Side-chain substitutions in a minibinder against bacterial thioredoxin

The target was a bacterial thioredoxin, a small protein that reduces disulfide bonds in other proteins. Every binding effect described here is a computed prediction rather than a measurement, as is every structure.

Target sequence: MAKYIDLTQDTIEQTIKEGVSLVDFWAPWCGPCRMIAPVIEQLAQDFEGKAKICKVNTEDEQDLTMKYGIRSVPTILFVKDGEVLDQIIGATSKAALEEKLNTYL

Starting sequence of the 82-residue binder: MLSRKFFKEYIRWMMRRLKILEKEAGEKYARRIRQYYRFLEALEKELDEAEDFEEFYKLYEINGPEALKAYNFINEVIRDLQ

Modelled complex:
Amino acid sequence: MAKYIDLTQDTIEQTIKEGVSLVDFWAPWCGPCRMIAPVIEQLAQDFEGKAKICKVNTEDEQDLTMKYGIRSVPTILFVKDGEVLDQIIGATSKAALEEKLNTYL
Amino acid sequence: MLSRKFFKEYIRWMMRRLKILEKEAGEKYARRIRQYYRFLEALEKELDEAEDFEEFYKLYEINGPEALKAYNFINEVIRDLQ
């Protein structure tokens, strides 16, 4: 079963430095975050081997949240070779996320 | 899973965001920021006074997405500022 990658301050830089990554910044109390969680899990399966599907718990990773300028949850970053190319603030559809990922592959 | 603690954290998170945005967003959003802030203050008070969180939350979900509107508004302002 393909799984998303839980990122921390110690692991994020190496994980996103090469290839395409989607990074979901979320919080446990966030209703909209819970609504998209199944979509994130499905993307991890669908994009296995093509893109890294990642999550950052903003409650546990406050320094990362600040570093990437995250002001709301969920916020989803699209990263290629370590560079943030795009973001989506707020919950969105699987189709919208797939379109963004495919754009940057 | 939603709990009284998590729902209160959500409300308080929104209130903190609105206070920050009140300073940054200028007059375009000022009235709506204050209106949503007052709504969330009232909602938090009602949550604190509710004996049965599950019943409170069902009525909240059934009767209106006003907290969701506040959340969406916060995101709208953040998008405009970025």

The site lay mostly on the target's loops. One side comprised Pro28 and Trp29, the adjoining helical residues Gly31, Pro32 and Arg34, and Glu59 from another loop. The other comprised the loop from Arg71 to Pro74, the strand residues Gln87 and Ile89, and Gly90 and Ala91 just beyond them.

The starting binder met this surface chiefly with helices 1 and 4. On helix 1, Phe6, Glu9, Tyr10 and Trp13 gathered around target Trp29, while Glu24 paired with target Arg71. Helix 4 laid Tyr71, Asn75, Ile78 and Arg79 along the target from Pro32 across the Arg71 loop to Ile89. Each trial made one substitution in the reference, meaning the best design so far, and was judged against it.

1. Ile78Trp was computed against the starting design, and the outcome was strongly negative for binding. Ile78, on helix 4, had rested against target Arg71. With tryptophan there, the binder could not be placed reliably on the target, so its new contacts were unknown. The indole ring was plausibly too large for a space that had suited isoleucine, and Ile78 was retained.

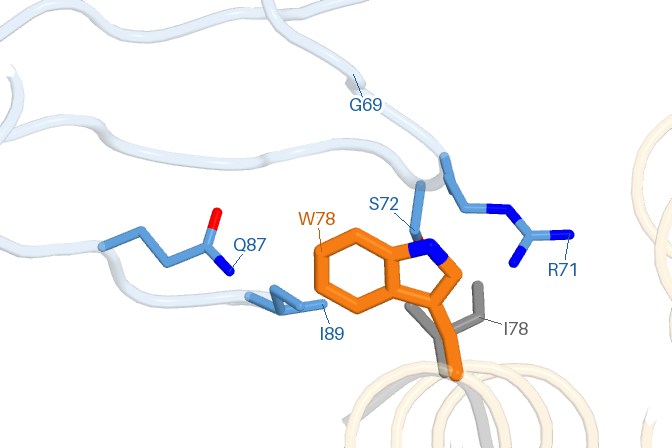
Ile78Trp laid onto the earlier design's pose, with the old side chain in gray, the new one in orange, and target Gly69, Arg71, Ser72, Gln87 and Ile89 in blue. Only one of the repeated predictions is pictured each time, with dashes for its possible hydrogen bonds; the text follows the consensus of the predictions, so the two can differ.

2. When Glu24Gln was put into the binder, predicted affinity fell sharply. Glu24, on helix 1, had formed a salt bridge with target Arg71, whereas the variant gave no trustworthy model of the complex. Glutamine has nearly the shape of glutamate but lacks its charge, which suggested that the charge mattered. The reference stood.

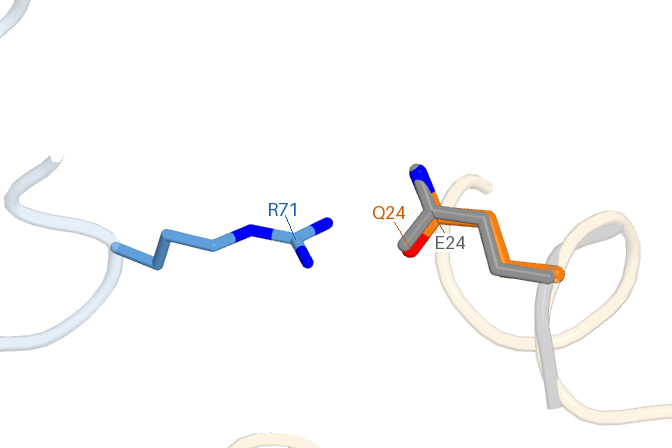
Glu24Gln superimposed on the earlier design's pose, beside target Arg71.

3. Evaluation of Tyr10Phe suggested better predicted binding. Before and after the substitution, this helix 1 ring lay against target Trp29 and Pro32, so the contacts alone did not explain the gain. Removing the hydroxyl may have spared the cost of burying a polar group against two largely nonpolar side chains. The variant became the reference.

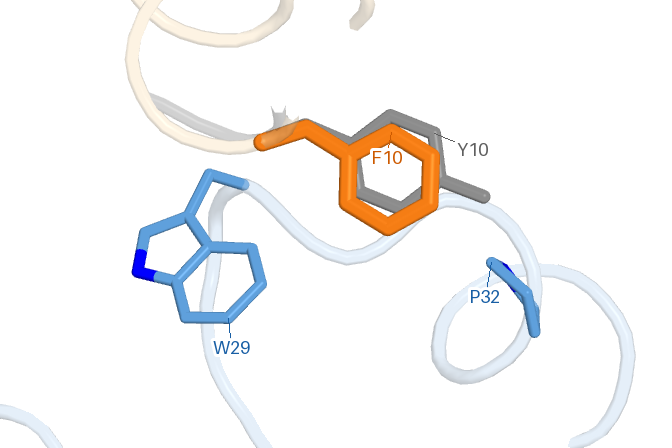
Tyr10Phe with target Trp29 and Pro32.

4. After Phe6Ala, the binder showed a computed gain in affinity over the reference. Phe6, on helix 1, had touched target Pro28 and Trp29. Alanine kept only the Trp29 contact, but binder Leu2 now settled against target Arg34. A small adjustment of the binder's amino terminus may therefore have more than repaid the loss of the ring. Ala6 was carried forward with Phe10.

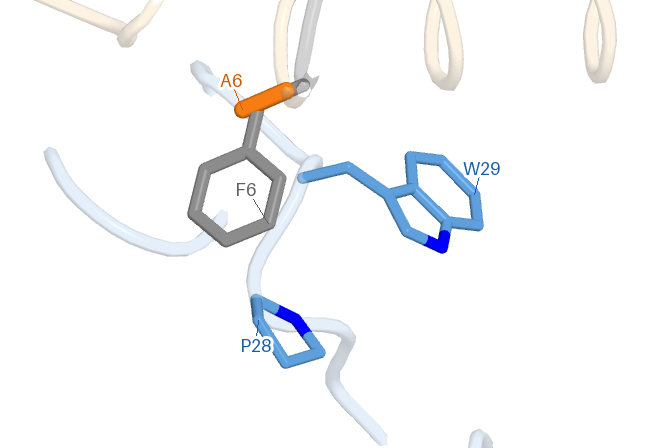
Phe6Ala with target Pro28 and Trp29.

5. With Glu24Thr, the complex was predicted to form far less readily. The salt bridge to target Arg71 gave way to a glancing contact. Threonine is shorter than glutamate and uncharged, and its result, like that of glutamine, pointed to a need for a carboxylate facing the arginine. Glu24 was kept.

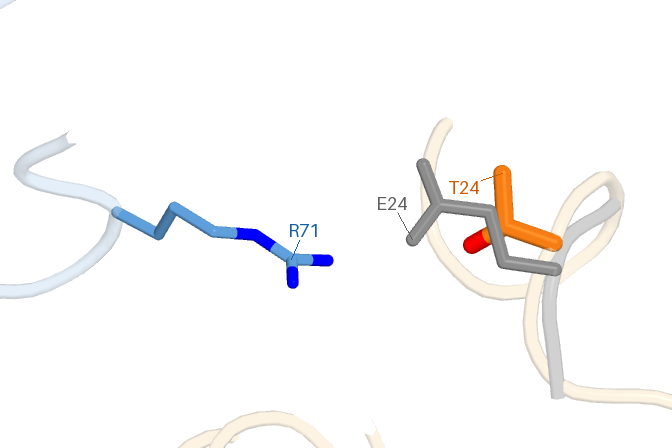
Glu24Thr with target Arg71.

6. The computed comparison of Lys58Glu with the reference was flat for binding. Position 58 sat on helix 3, where neither side chain made lasting contact with the target. Reversing a charge outside the interface appeared to matter little, and the substitution was not adopted.

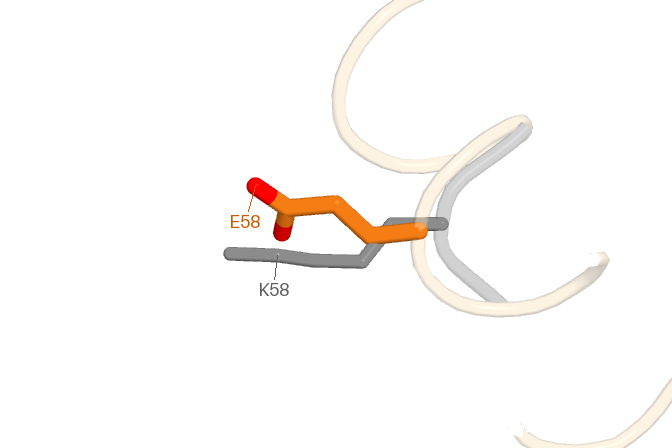
Lys58Glu, with no target residue near enough to be drawn.

7. When Ala6Ile was introduced, modelled affinity dropped steeply. Isoleucine touched target Trp29 as alanine had, but binder Leu2 lost its contact with target Arg34. Isoleucine branches at its beta carbon, and bulk so near the helix backbone may have disturbed the fit of the neighbouring terminus. Ala6 remained in the reference.

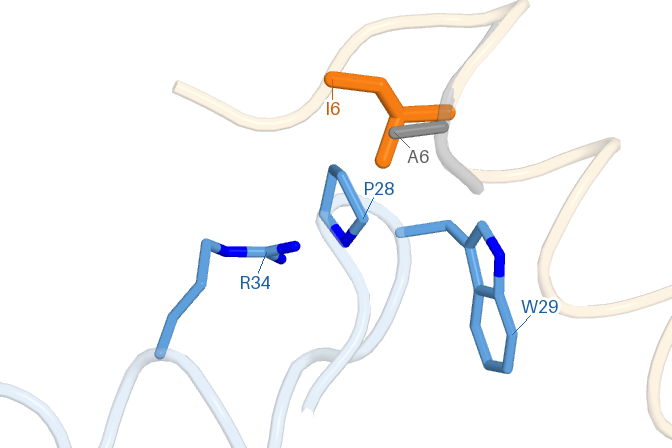
Ala6Ile with target Pro28, Trp29 and Arg34.

8. Assessment of Glu9Leu suggested essentially unchanged binding in the model. Both side chains leaned from helix 1 onto target Trp29. The methylene groups of glutamate probably supplied much the same packing as leucine, leaving little to gain from a more hydrophobic residue. The reference kept Glu9.

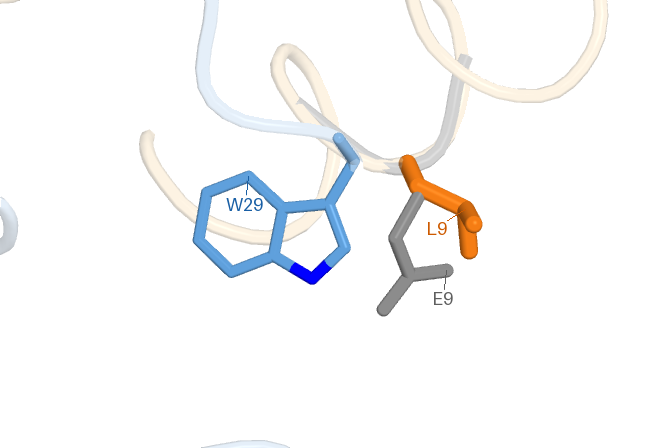
Glu9Leu with target Trp29.

9. After Leu81Arg, the binder showed a predicted loss in affinity. Leu81, at the end of helix 4, had only grazed target Arg71, and its replacement found no stable partner on the target. So small a change in contact did not readily explain the loss, although a new positive charge near Arg71 may have been unfavourable. The substitution was set aside.

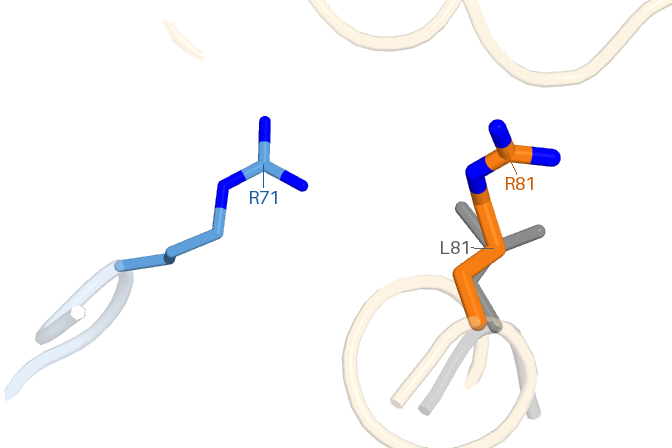
Leu81Arg with target Arg71.

10. Once the binder carried Glu9Arg, its complex was expected to form more readily. Arginine preserved the packing against target Trp29 and added a salt bridge to target Glu59. Its long aliphatic stem and charged tip apparently served both partners, whereas glutamate and leucine had engaged only the tryptophan. Arg9 joined Ala6 and Phe10 in the reference.

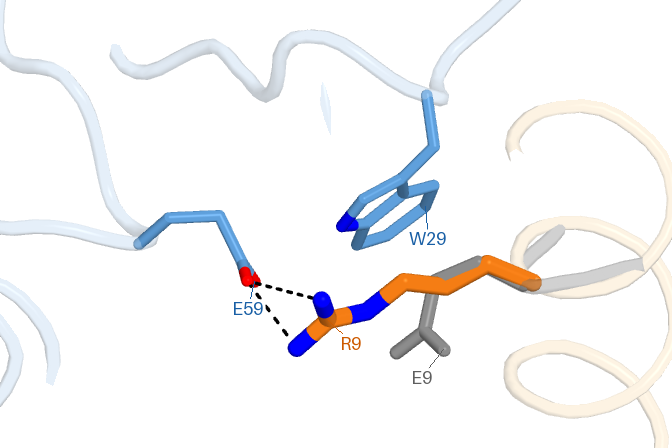
Glu9Arg with target Trp29 and Glu59.

11. Computed against the reference, Leu21Tyr was negative for binding. Leu21, on helix 1, had made only marginal contact with target Arg71. Tyrosine both lay against that arginine and hydrogen-bonded to it, and binder Ile78 gained a contact with target Ser72. These additions did not account for the decline; perhaps the larger ring crowded an arginine already engaged by binder Glu24 and Ile78. Leu21 was retained.

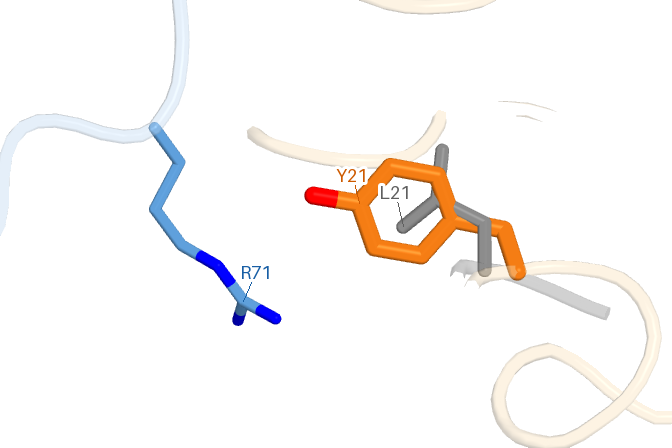
Leu21Tyr with target Arg71.

12. When Arg17Met was put into the binder, predicted affinity held. Old and new side chains alike only brushed target Arg71 from helix 1. Removing a positive charge near that residue brought no evident benefit, perhaps because the two arginines had interacted so little. The reference was unchanged.

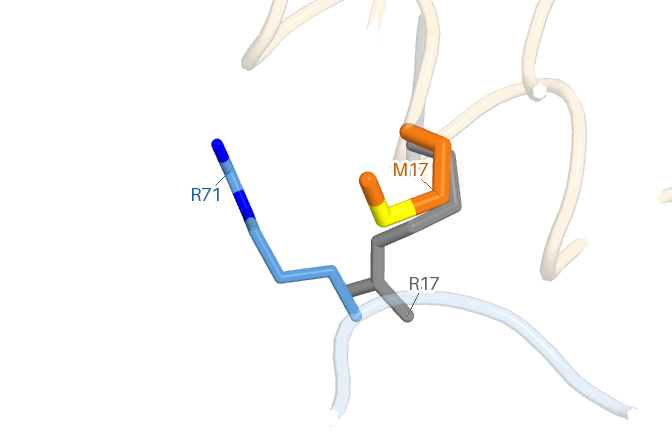
Arg17Met with target Arg71.

13. Evaluation of Glu24Lys pointed to poorer predicted binding. In place of the salt bridge, lysine brought a positive charge close to target Arg71, where repulsion was likely. The loss was smaller than with glutamine or threonine, a difference the contacts did not explain, although those trials had used earlier references. Glu24 again stayed.

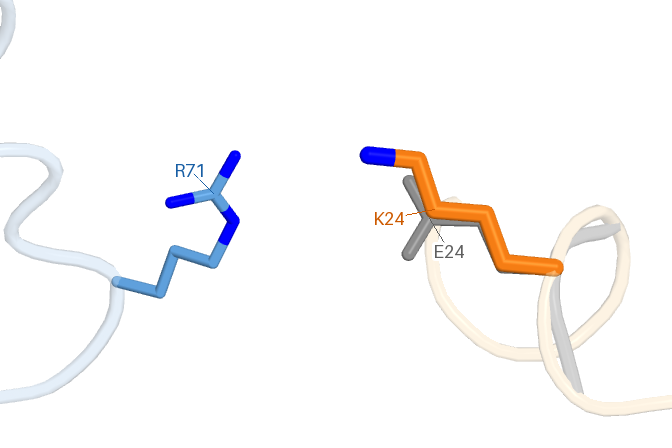
Glu24Lys with target Arg71.

14. After Phe53Tyr, the binder was roughly level with the reference in computed affinity. Neither ring at this helix 3 position engaged the target persistently, so the added hydroxyl presumably had little bearing on the interface. The substitution was not carried forward.

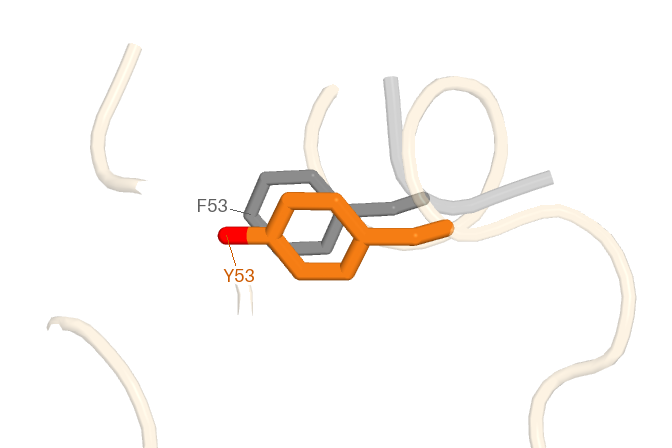
Phe53Tyr, with no target residue close enough to appear.

15. With Arg9Asn, the complex was predicted to form less readily. Asparagine still touched target Trp29, but the shorter, neutral side chain gave up the salt bridge to target Glu59. This supported the inference that the advantage of arginine came from the ion pair, and Arg9 was kept.

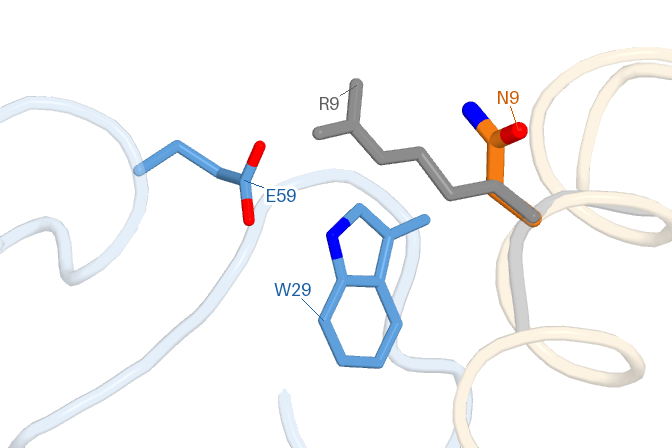
Arg9Asn with target Trp29 and Glu59.

16. Ala6Tyr was computed against the reference and came out flat for binding. Tyrosine kept the contact with target Trp29 and added one with Pro28, while binder Phe10 lost its contact with target Pro32. The two changes may have offset each other. Since a large ring was tolerated here, size alone could not explain the earlier results at position 6. The reference kept alanine.

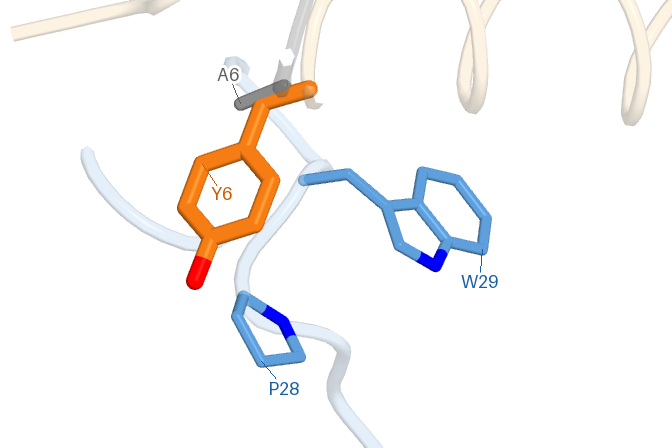
Ala6Tyr with target Pro28 and Trp29.

The best design overall was that of trial 10, which combined Phe6Ala, Glu9Arg and Tyr10Phe. It was predicted to bind far better than the starting design, and its interface was modelled with confidence.

Final sequence: MLSRKAFKRFIRWMMRRLKILEKEAGEKYARRIRQYYRFLEALEKELDEAEDFEEFYKLYEINGPEALKAYNFINEVIRDLQ

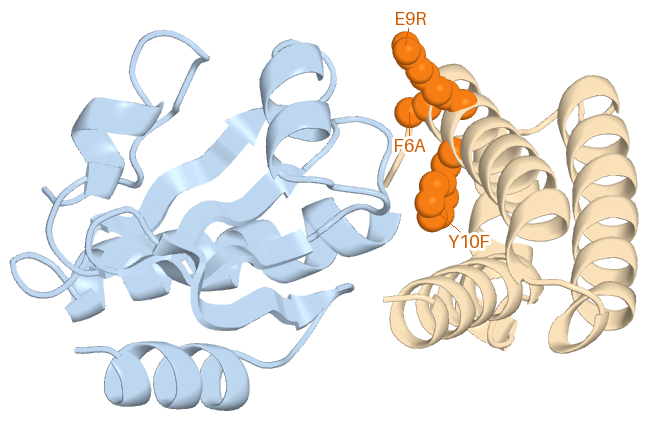
The whole final complex, with the target in pale blue, the binder in pale orange, and the side chains changed by Phe6Ala, Glu9Arg and Tyr10Phe as orange spheres.

The predictions favoured a binder that surrounded target Trp29 with Leu2, Ala6, Arg9, Phe10 and Trp13. Position 10 did better with phenylalanine than with tyrosine, and position 9 did best with a long, positive side chain that also reached target Glu59. At position 6, alanine improved on phenylalanine and was later matched by tyrosine, whereas beta-branched isoleucine was strongly disfavoured. The inferred requirement there was to leave binder Leu2 free to meet target Arg34, which in the final model also hydrogen-bonded to the backbone of binder Met1.

Across the site, binder Tyr71 and Arg79 hydrogen-bonded to the target backbone at Val73 and Ile89, respectively, and binder Asn75 to target Ser72; these positions were never varied, so their preferences remained untested. At target Arg71, the predictions favoured a negative charge from binder Glu24 and moderately sized aliphatic side chains at positions 21, 78 and 81. They were indifferent to the substitutions tried at positions 17, 53 and 58, and they weighed against a neutral or positive residue at 24, a bulky aromatic ring at 21 or 78, and arginine at 81.